The target was a limonene-1,2-epoxide hydrolase family protein from Alphaproteobacteria.

Target sequence: MSGNAQDVVIGFCEAWDRSDIDAILGYLAPDVVYQNVPAPVMHGRDEAAQFLVPLLKKASKIEFKLLSIAVSASGDQVLTERLDRLHFATGVVDIPLMGIFVVRNGQISEWRDYADNGPVVAQFVEAKIDLSKLD

Starting minibinder sequence: SEEEERKRRIEYARVFLEQLEGFLKDYYKEHPSPEVERIIELVERKLEALEDEEERRRLTDELYERMYAVFQLSDNDSGKLQLFALWLFR

The two are predicted to dock like this:
């Protein structure tokens, strides 16, 4: 069975690792619900792209390093432990996080990320990464 | 120590908020509006309340909503990056 939930999420992470924005967005359902908790919820692929595309312009590469993966008993929910590595001109920032994905019809219909931002802030400041400017 | 870590976190938040304030003031010069003026006021209040965690959190919630309203669906990619930064530095 192609497109089971786990394979979809692994493919999504691999699309990030090769910086394939069209594939990344293609994994998202048109009506995806995306949230970086507790920031406001983004509704739809177009709104998600409005957030993701500028980030990919600022960072030369973003890797979704998949550390652990689990699938719900229902088979449609995927939990990931990741280290998201963002490459900037002046340094690298690692964001440890947990994400949950709901997969329907071979696409991601829900995506929520939970991150501990405390240790991340130091990395941005020490690398002199200024998010107010697009490189 | 916990106190040193708290001071470092406050100092890092100050760096971010000063960068954000600079961005918003430059943006305001090109796009003056009551909405942006309000956001700048919230940033300045947050800079004054860095050691008050409850006030800082409350200001962050309002700042999120107002920043999203202006930038999330706009063509301003730098403003959208500030939404990401705000999530990280909150």

All structures and binding outcomes described here were computed, and none was measured.

The first variant carried Y12Q in helix 1 of the binder, where Tyr12 rested against the target's Val121, Ala122 and Val125. Once Y12Q was in the sequence, predicted affinity was far lower. The variant could not be placed reliably on the target, and the starting design remained the baseline. Glutamine was probably a poor substitute for an aromatic ring over this nonpolar patch.

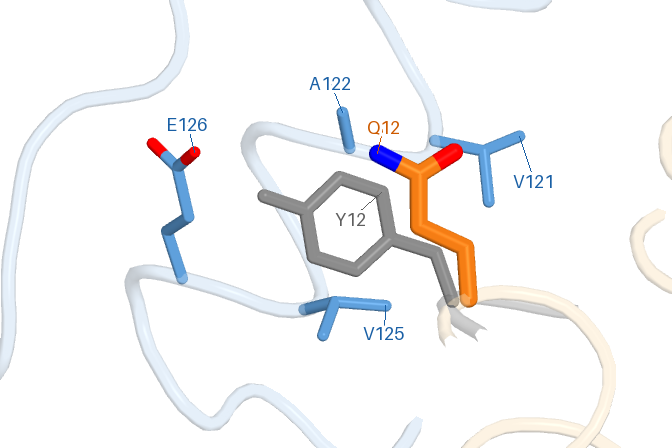
Y12Q beside target Val121, Ala122, Val125 and Glu126, with the old side chain in gray, the new one in orange and the target's residues in blue. Here and below, any dashes link polar atoms that lie close in one sampled model; the text follows the consensus of the predictions, so the two can differ.

Y28F removed the hydroxyl from binder Tyr28, a helix 1 residue with no consistent target contact. Our calculations indicated that the edit favored complex formation. Phe28 did not engage the target either, so the contacts offered no explanation, though an effect on the binder's own packing was possible. Y28F became part of the baseline.

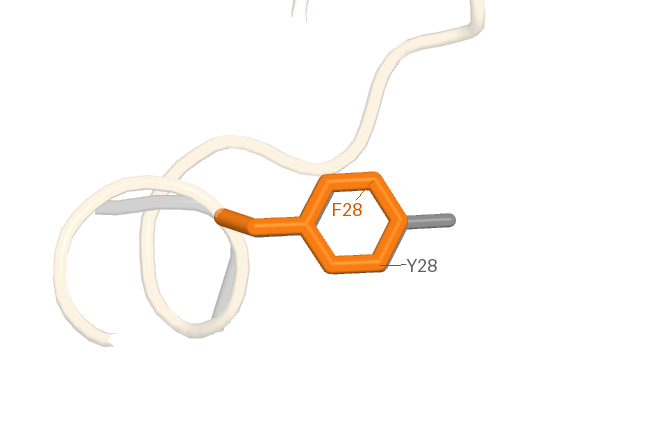
Y28F, with no target residue near enough to be drawn.

R66Y put an aromatic ring in place of binder Arg66, which sat in helix 3 without any lasting contact with the target. The predicted consequence was greatly weakened binding. No dependable bound arrangement emerged, and the edit was dropped. With no direct contact to lose, the cause may have been a change in the binder's charge or fold.

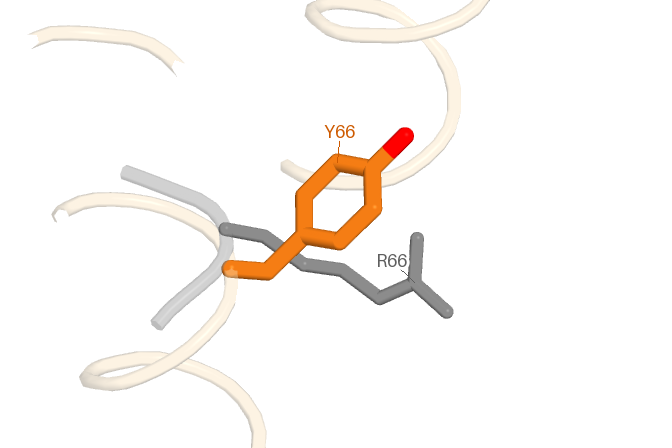
R66Y superimposed on the baseline pose, with no target residue within drawing distance.

F84H changed helix 4 of the binder, where Phe84 lay among the target's Phe51, Leu55, Leu86, Phe124 and Leu131. Compared with the baseline, it produced much looser modelled binding. The position of the binder became uncertain, and the variant was set aside. In this sequence, the smaller, more polar histidine probably gave up hydrophobic packing with nothing to offset the loss.

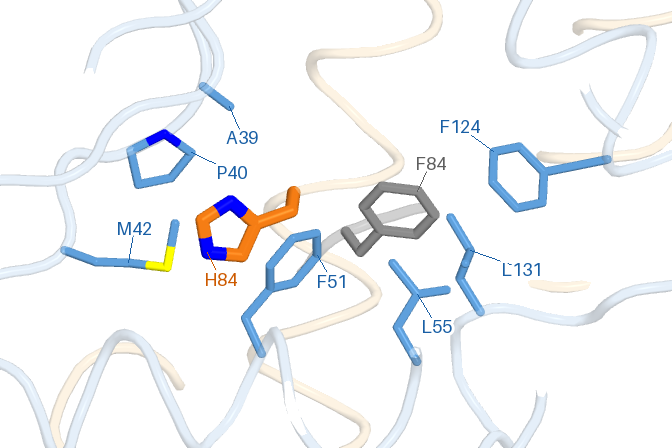
F84H among target Ala39, Pro40, Met42, Phe51, Leu55, Phe124 and Leu131.

The next variant combined L73Y with F84H. Binder Leu73, in the loop between helices 3 and 4, touched target Glu47, while binder Phe84 occupied the hydrophobic cluster just described. With both edits engineered in, the target was predicted to find the binder a tighter partner.

Tyr73 lay against target Gln50, and His84 against target Met42 and Phe51. Binder Ser78 gained hydrogen bonds to the backbone of target Leu131 and Ser132, and binder Tyr68 shifted from target Pro40 to Glu47. Binder Tyr64 and Gln72 lost their packing against target Ala39 and Glu47, respectively. Since F84H alone had fared so poorly, L73Y made the difference in the presence of histidine, perhaps by letting the binder settle in a somewhat different position. Whether histidine added anything was unknown, because L73Y was never tried alone. Both edits entered the baseline.

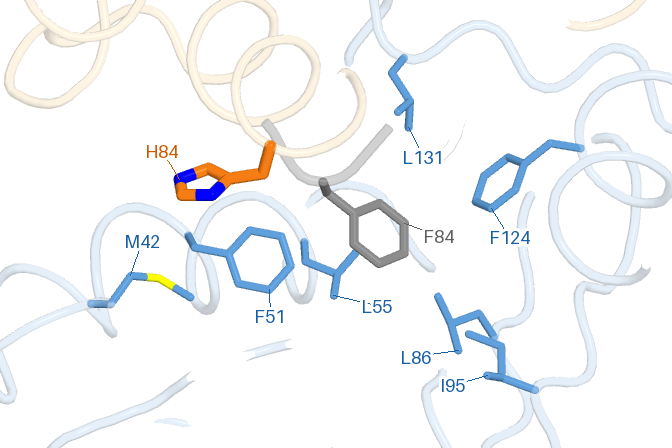
F84H in the paired variant, with target Met42, Phe51, Leu55, Leu86, Ile95, Phe124 and Leu131.

R9K exchanged one positive side chain for another in helix 1, where binder Arg9 only grazed target Asn117, Gly118 and Val121. This variant, by the prediction, bound the target far worse and was not kept. Lys9 had no regular target contact. Binder Tyr68 and Leu88 no longer packed against target Glu47 and Phe124, respectively, and binder Ser78 lost its hydrogen bond to target Leu131. Arginine's longer reach and broad tip may have helped to position the binder.

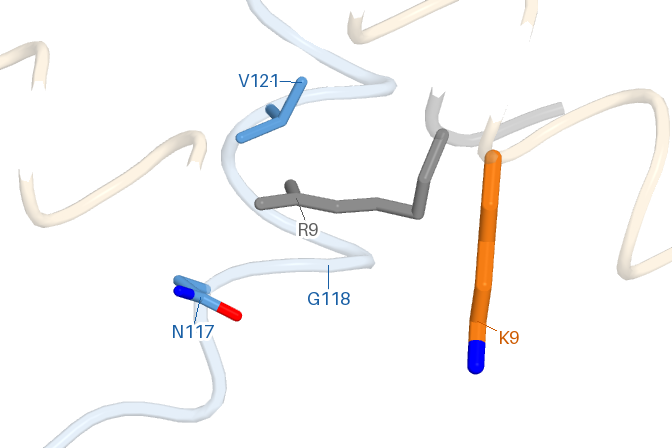
R9K near target Asn117, Gly118 and Val121.

D61E and Q72I came together in helix 3 of the binder. Asp61 had no stable target contact, and Gln72 brushed target Glu47 and Gln50. Once these edits were in place, affinity was expected to be much lower. No convincing complex was found, and the baseline stood. A branched, nonpolar isoleucine may have suited the polar surroundings badly, but its effect could not be separated from that of D61E.

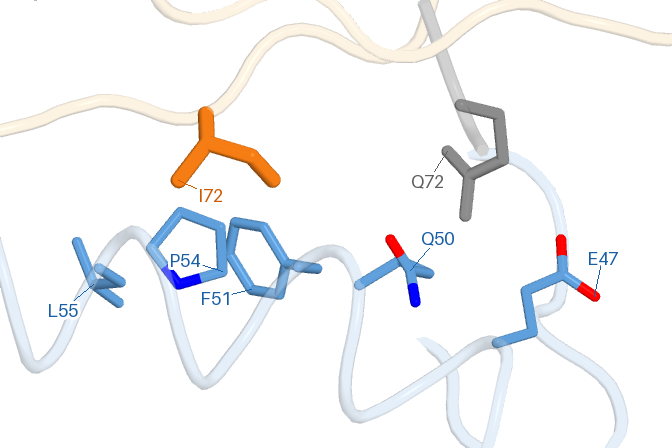
Q72I overlaid on the baseline pose, near target Glu47, Gln50, Phe51, Pro54 and Leu55.

F23L was paired with L81Q. Binder Phe23 in helix 1 leaned on target Ser132, and binder Leu81 in helix 4 nestled against target Pro54, Leu55, Lys58 and Leu131. Our calculations indicated that the pair strongly disfavored complex formation. The binder had no well-defined placement, and neither edit was retained. Losing the ring at position 23, putting an amide into the largely nonpolar site at 81, or both could have been responsible.

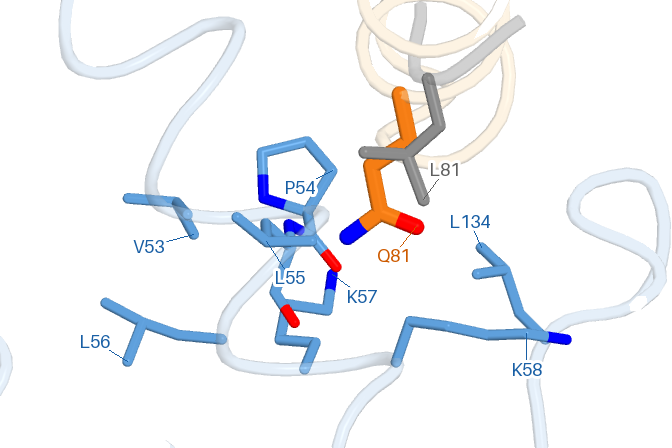
L81Q superimposed on the baseline pose, beside target Val53 through Lys58 and Leu134.

Another variant joined Q72L with S78N. Binder Gln72 was in light contact with target Glu47 and Gln50, while binder Ser78 in helix 4 touched target Ser132 and hydrogen-bonded to the backbone there and at Leu131. The computed consequence was severely weakened binding. No new contacts could be assigned with confidence, and the pair was discarded. Leucine removed a polar group and asparagine changed the reach of another, so either might have disturbed the fit.

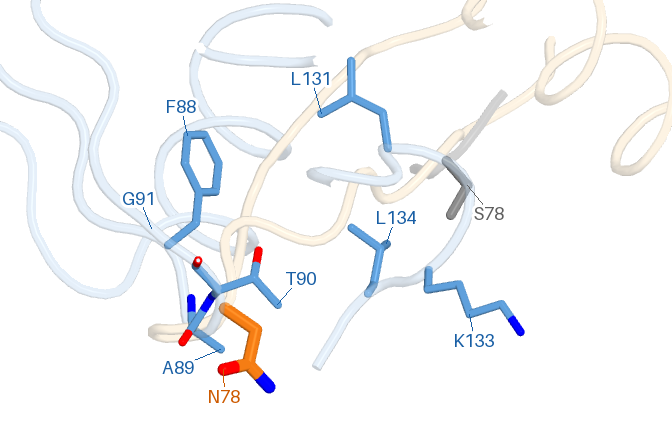
S78N overlaid on the baseline pose, with target Phe88 through Gly91, Leu131, Lys133 and Leu134.

L81K placed a positive charge where binder Leu81 met target Pro54, Leu55, Lys58 and Leu131. Relative to the baseline, it gave far looser predicted binding. The complex could not be modelled reliably, so leucine stayed. A charge probably fitted poorly against nonpolar side chains and close to the target's Lys57 and Lys58. A need for a hydrophobic residue here would also agree with the earlier variant containing L81Q.

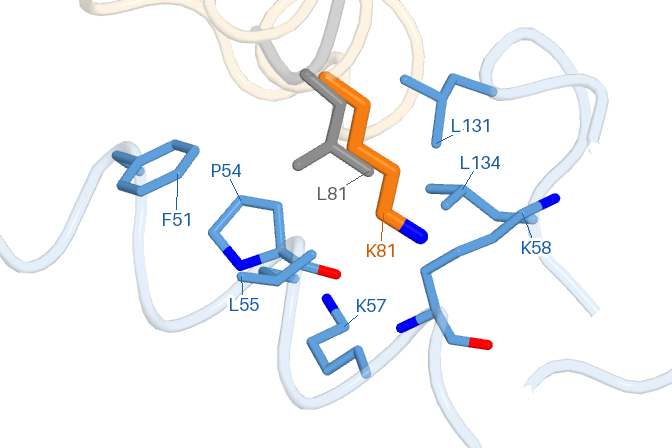
L81K placed on the baseline pose, among target Phe51, Pro54, Leu55, Lys57, Lys58, Leu131 and Leu134.

Q72L was then combined with Y73F. Binder Gln72 skimmed target Glu47 and Gln50, and its neighbor Tyr73 rested on that same Gln50. With these edits built in, the target was expected to find the binder a much looser partner, and the baseline was unchanged. Leu72 packed against target Glu47 and Phe73 kept the Gln50 contact, but binder Ser78 lost its hydrogen bond to target Leu131. Stripping two polar groups from beside a polar surface may have been costly. Every variant with a nonpolar residue at position 72 had fared badly, although each carried a second edit.

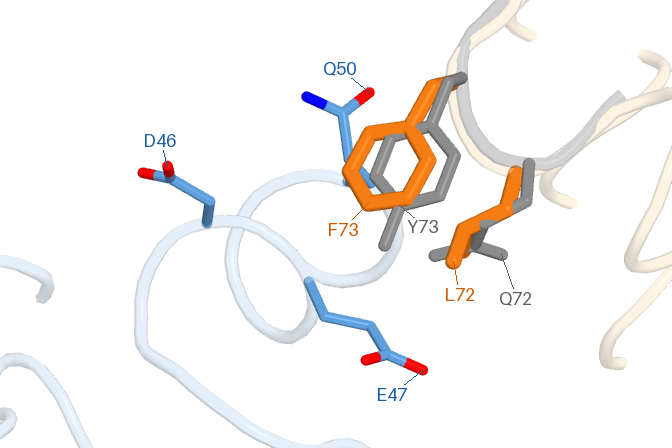
Q72L and Y73F beside target Asp46, Glu47 and Gln50.

F23Q replaced the helix 1 ring that the binder held against target Ser132. In the calculations, this variant bound the target much worse. It yielded no trustworthy bound structure and was dropped. Together with the earlier variant containing F23L, it suggested that the aromatic ring mattered, either as a flat surface for the target's loop or as support for the binder's own helices.

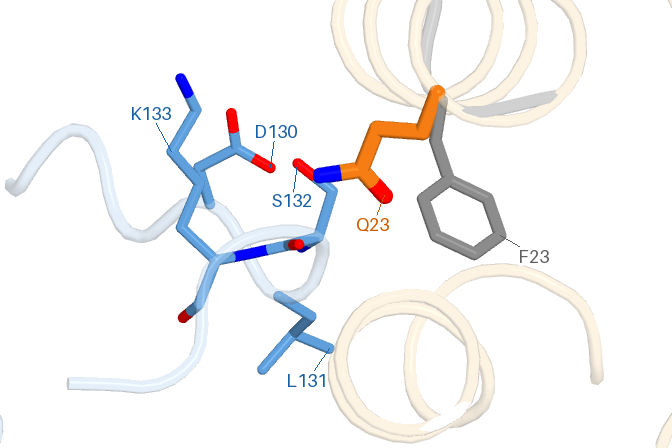
F23Q superimposed on the baseline pose, near target Asp130, Leu131, Ser132 and Lys133.

S74V altered the binder's loop between helices 3 and 4, where Ser74 made only marginal contact with target Gln50. With S74V in the sequence, computed affinity was far lower. The binding geometry was left unresolved, and serine was kept. So slight a contact hardly explained the result, but the branched valine may have distorted the loop leading into helix 4.

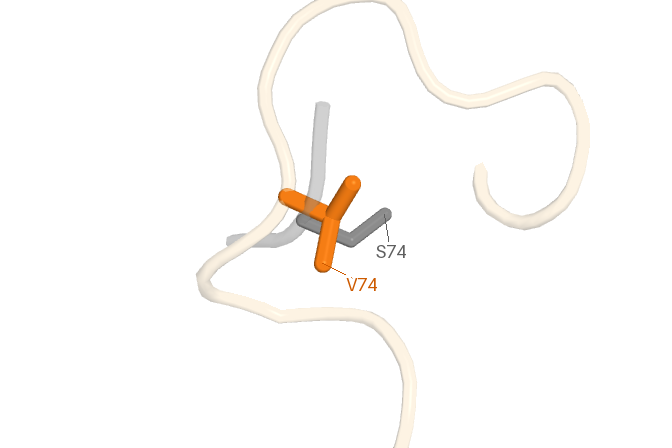
S74V overlaid on the baseline pose, with no target residue close enough to appear.

D77E lengthened an acidic side chain in helix 4. Binder Asp77 formed a salt bridge with target Lys57 and touched target Pro54 and Leu134. Our calculations indicated that the edit heavily disfavored complex formation. No reliable placement was obtained, and aspartate remained. Because the charge was conserved, the likely problem was geometry, with the extra methylene carrying the carboxylate away from the spot where it fitted.

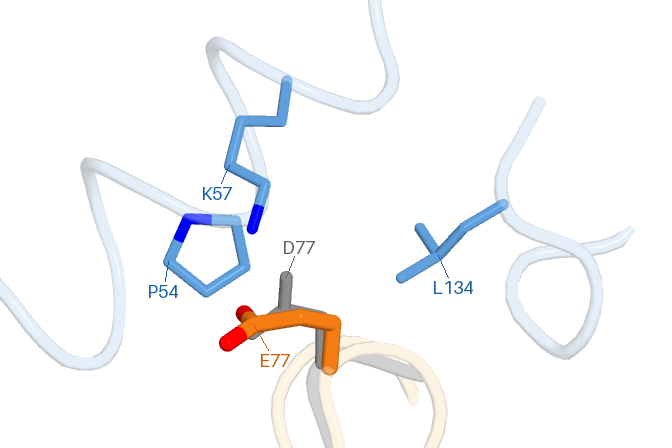
D77E placed on the baseline pose, beside target Pro54, Lys57 and Leu134.

R45E reversed a charge in helix 2, where binder Arg45 had no persistent target contact. The predicted consequence was strengthened binding. Glu45 also stayed off the target, but binder Gln72 gained packing against target Gln50, as did binder Phe89 against target Val125. Binder Asp77 lost touch with target Leu134, and binder Ser78 lost both hydrogen bonds to the target's backbone. These mixed changes gave no clear explanation, and an indirect effect of charge was only a possibility. R45E was carried into the baseline.

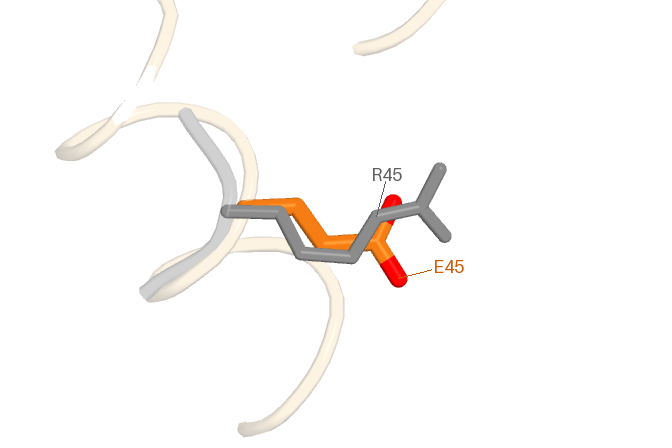
R45E, with no target residue in drawing range.

F89R changed the end of helix 4, where binder Phe89 covered target Val121, Phe124 and Val125. Set against the baseline, it produced much looser binding in the prediction. The variant had no clearly defined position on the target and was rejected. Arginine presumably lost the ring's hydrophobic packing while bringing a charge to a patch that could not satisfy it.

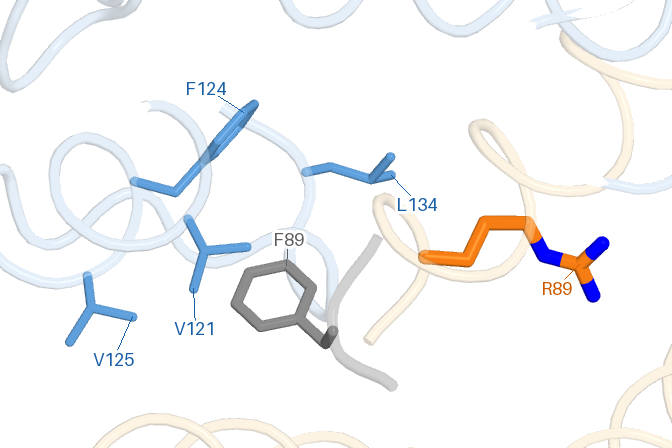
F89R superimposed on the baseline pose, with target Val121, Phe124, Val125 and Leu134.

Y73N shortened the binder's loop residue Tyr73, which lay against target Gln50. With Y73N engineered in, the target was predicted to find the binder an essentially unchanged partner. Asn73 scarcely reached target Gln50, and binder Phe89 lost its contact with target Val125. The ring therefore seemed dispensable in this background, perhaps because a small amide also suited the polar surface. The baseline kept tyrosine.

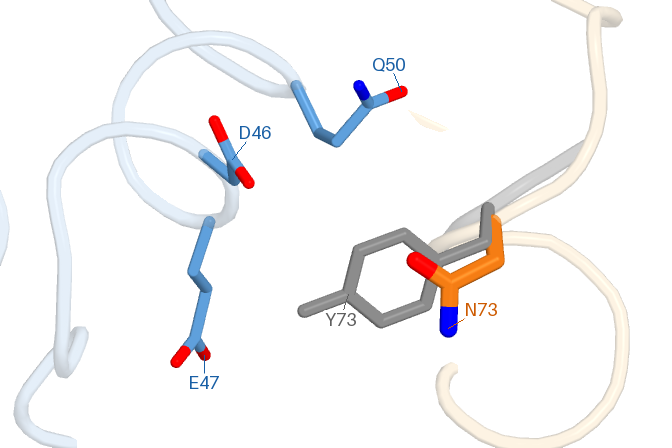
Y73N near target Asp46, Glu47 and Gln50.

S78Q extended binder Ser78 in helix 4, which by then only rested against target Ser132. This variant was calculated to bind the target about as well as the baseline. Gln78 reached target Ser132, Lys133 and Leu134, and binder Tyr73 added a contact with target Glu47. The wider contact may have been offset by the cost of ordering a longer, flexible side chain. The edit was not carried forward.

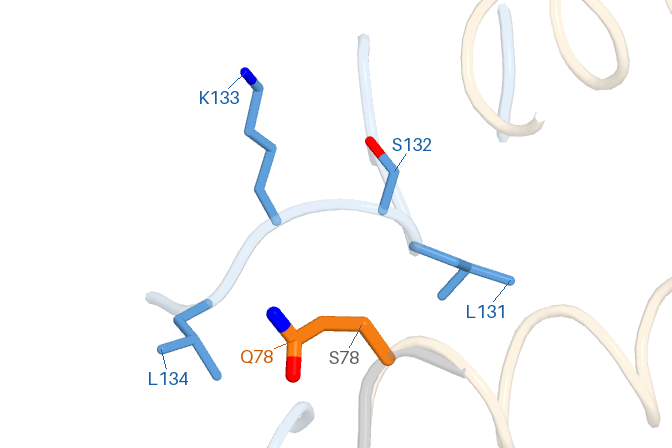
S78Q alongside target Leu131, Ser132, Lys133 and Leu134.

H84V put a small branched side chain in helix 4, where binder His84 touched target Met42 and Phe51. Once H84V was present, predicted affinity was much lower, and histidine was retained. Val84 reached only Phe51. Binder Tyr68 lost its packing against target Glu47, and binder Gln72 lost a hydrogen bond to that residue's backbone. Binder Gln82 traded packing against target Leu131 for a hydrogen bond to its backbone. Valine was probably too short for a site that had accommodated rings, and it is also less suited to a helix.

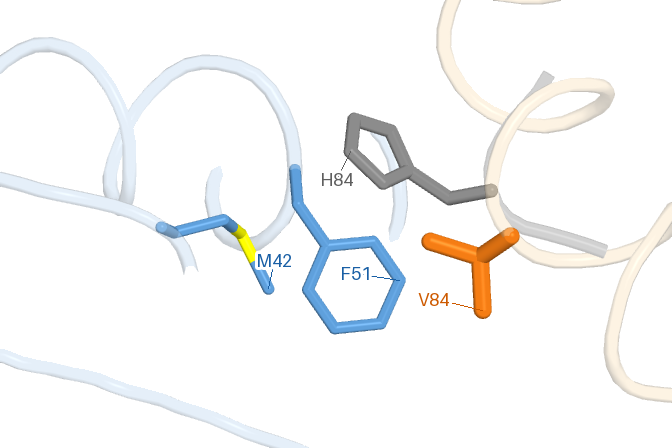
H84V beside target Met42 and Phe51.

The best design overall carried Y28F, R45E, L73Y and F84H. It was predicted to bind far better than the starting design, and its interface was modelled with confidence.

Final sequence: SEEEERKRRIEYARVFLEQLEGFLKDYFKEHPSPEVERIIELVEEKLEALEDEEERRRLTDELYERMYAVFQYSDNDSGKLQLHALWLFR

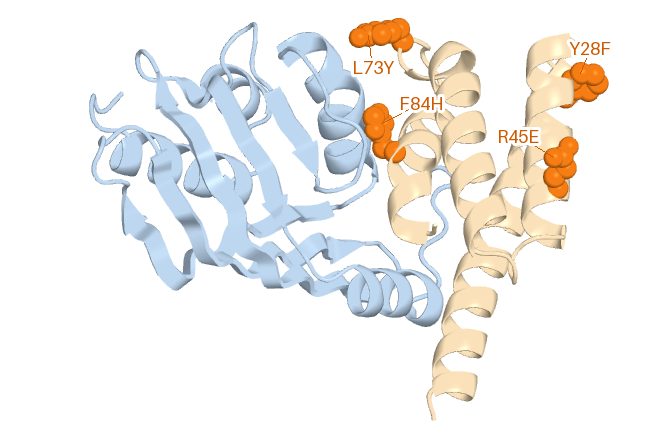
The whole final complex, with the target in pale blue, the binder in pale orange and the side chains that differ from the start as orange spheres.

The predictions favored a binder that covered two largely nonpolar patches, mainly with helix 4 and with support from helix 1. At the patch around target Val121, Phe124 and Val125, they favored aromatic binder residues at positions 12 and 89, alongside the unedited Leu88. At the patch around target Phe51, Pro54 and Leu55, they favored leucine at binder position 81 and a ring at 84. Histidine served there when introduced with Tyr73, but not while position 73 was leucine.

Around these patches, the favored binder used a short acidic Asp77 to meet target Lys57 and an aromatic Phe23 against target Ser132. Its Tyr68, Gln72 and Lys80 supplied hydrogen bonds to the target's Glu47 and Gln50 region. In the final background, binder position 73 accepted tyrosine or asparagine, and position 78 serine or glutamine. Away from the interface, binder Phe28 and Glu45 were preferred for reasons the contacts did not reveal.

The predictions argued against polar or charged replacements at binder positions 12, 23, 81 and 89, a longer acid at 77 and valine at 84. Less certainly, they also disfavored nonpolar residues at 72. They favored keeping binder Arg9, Arg66 and Ser74 as well, since having little or no target contact did not make a position safe to edit.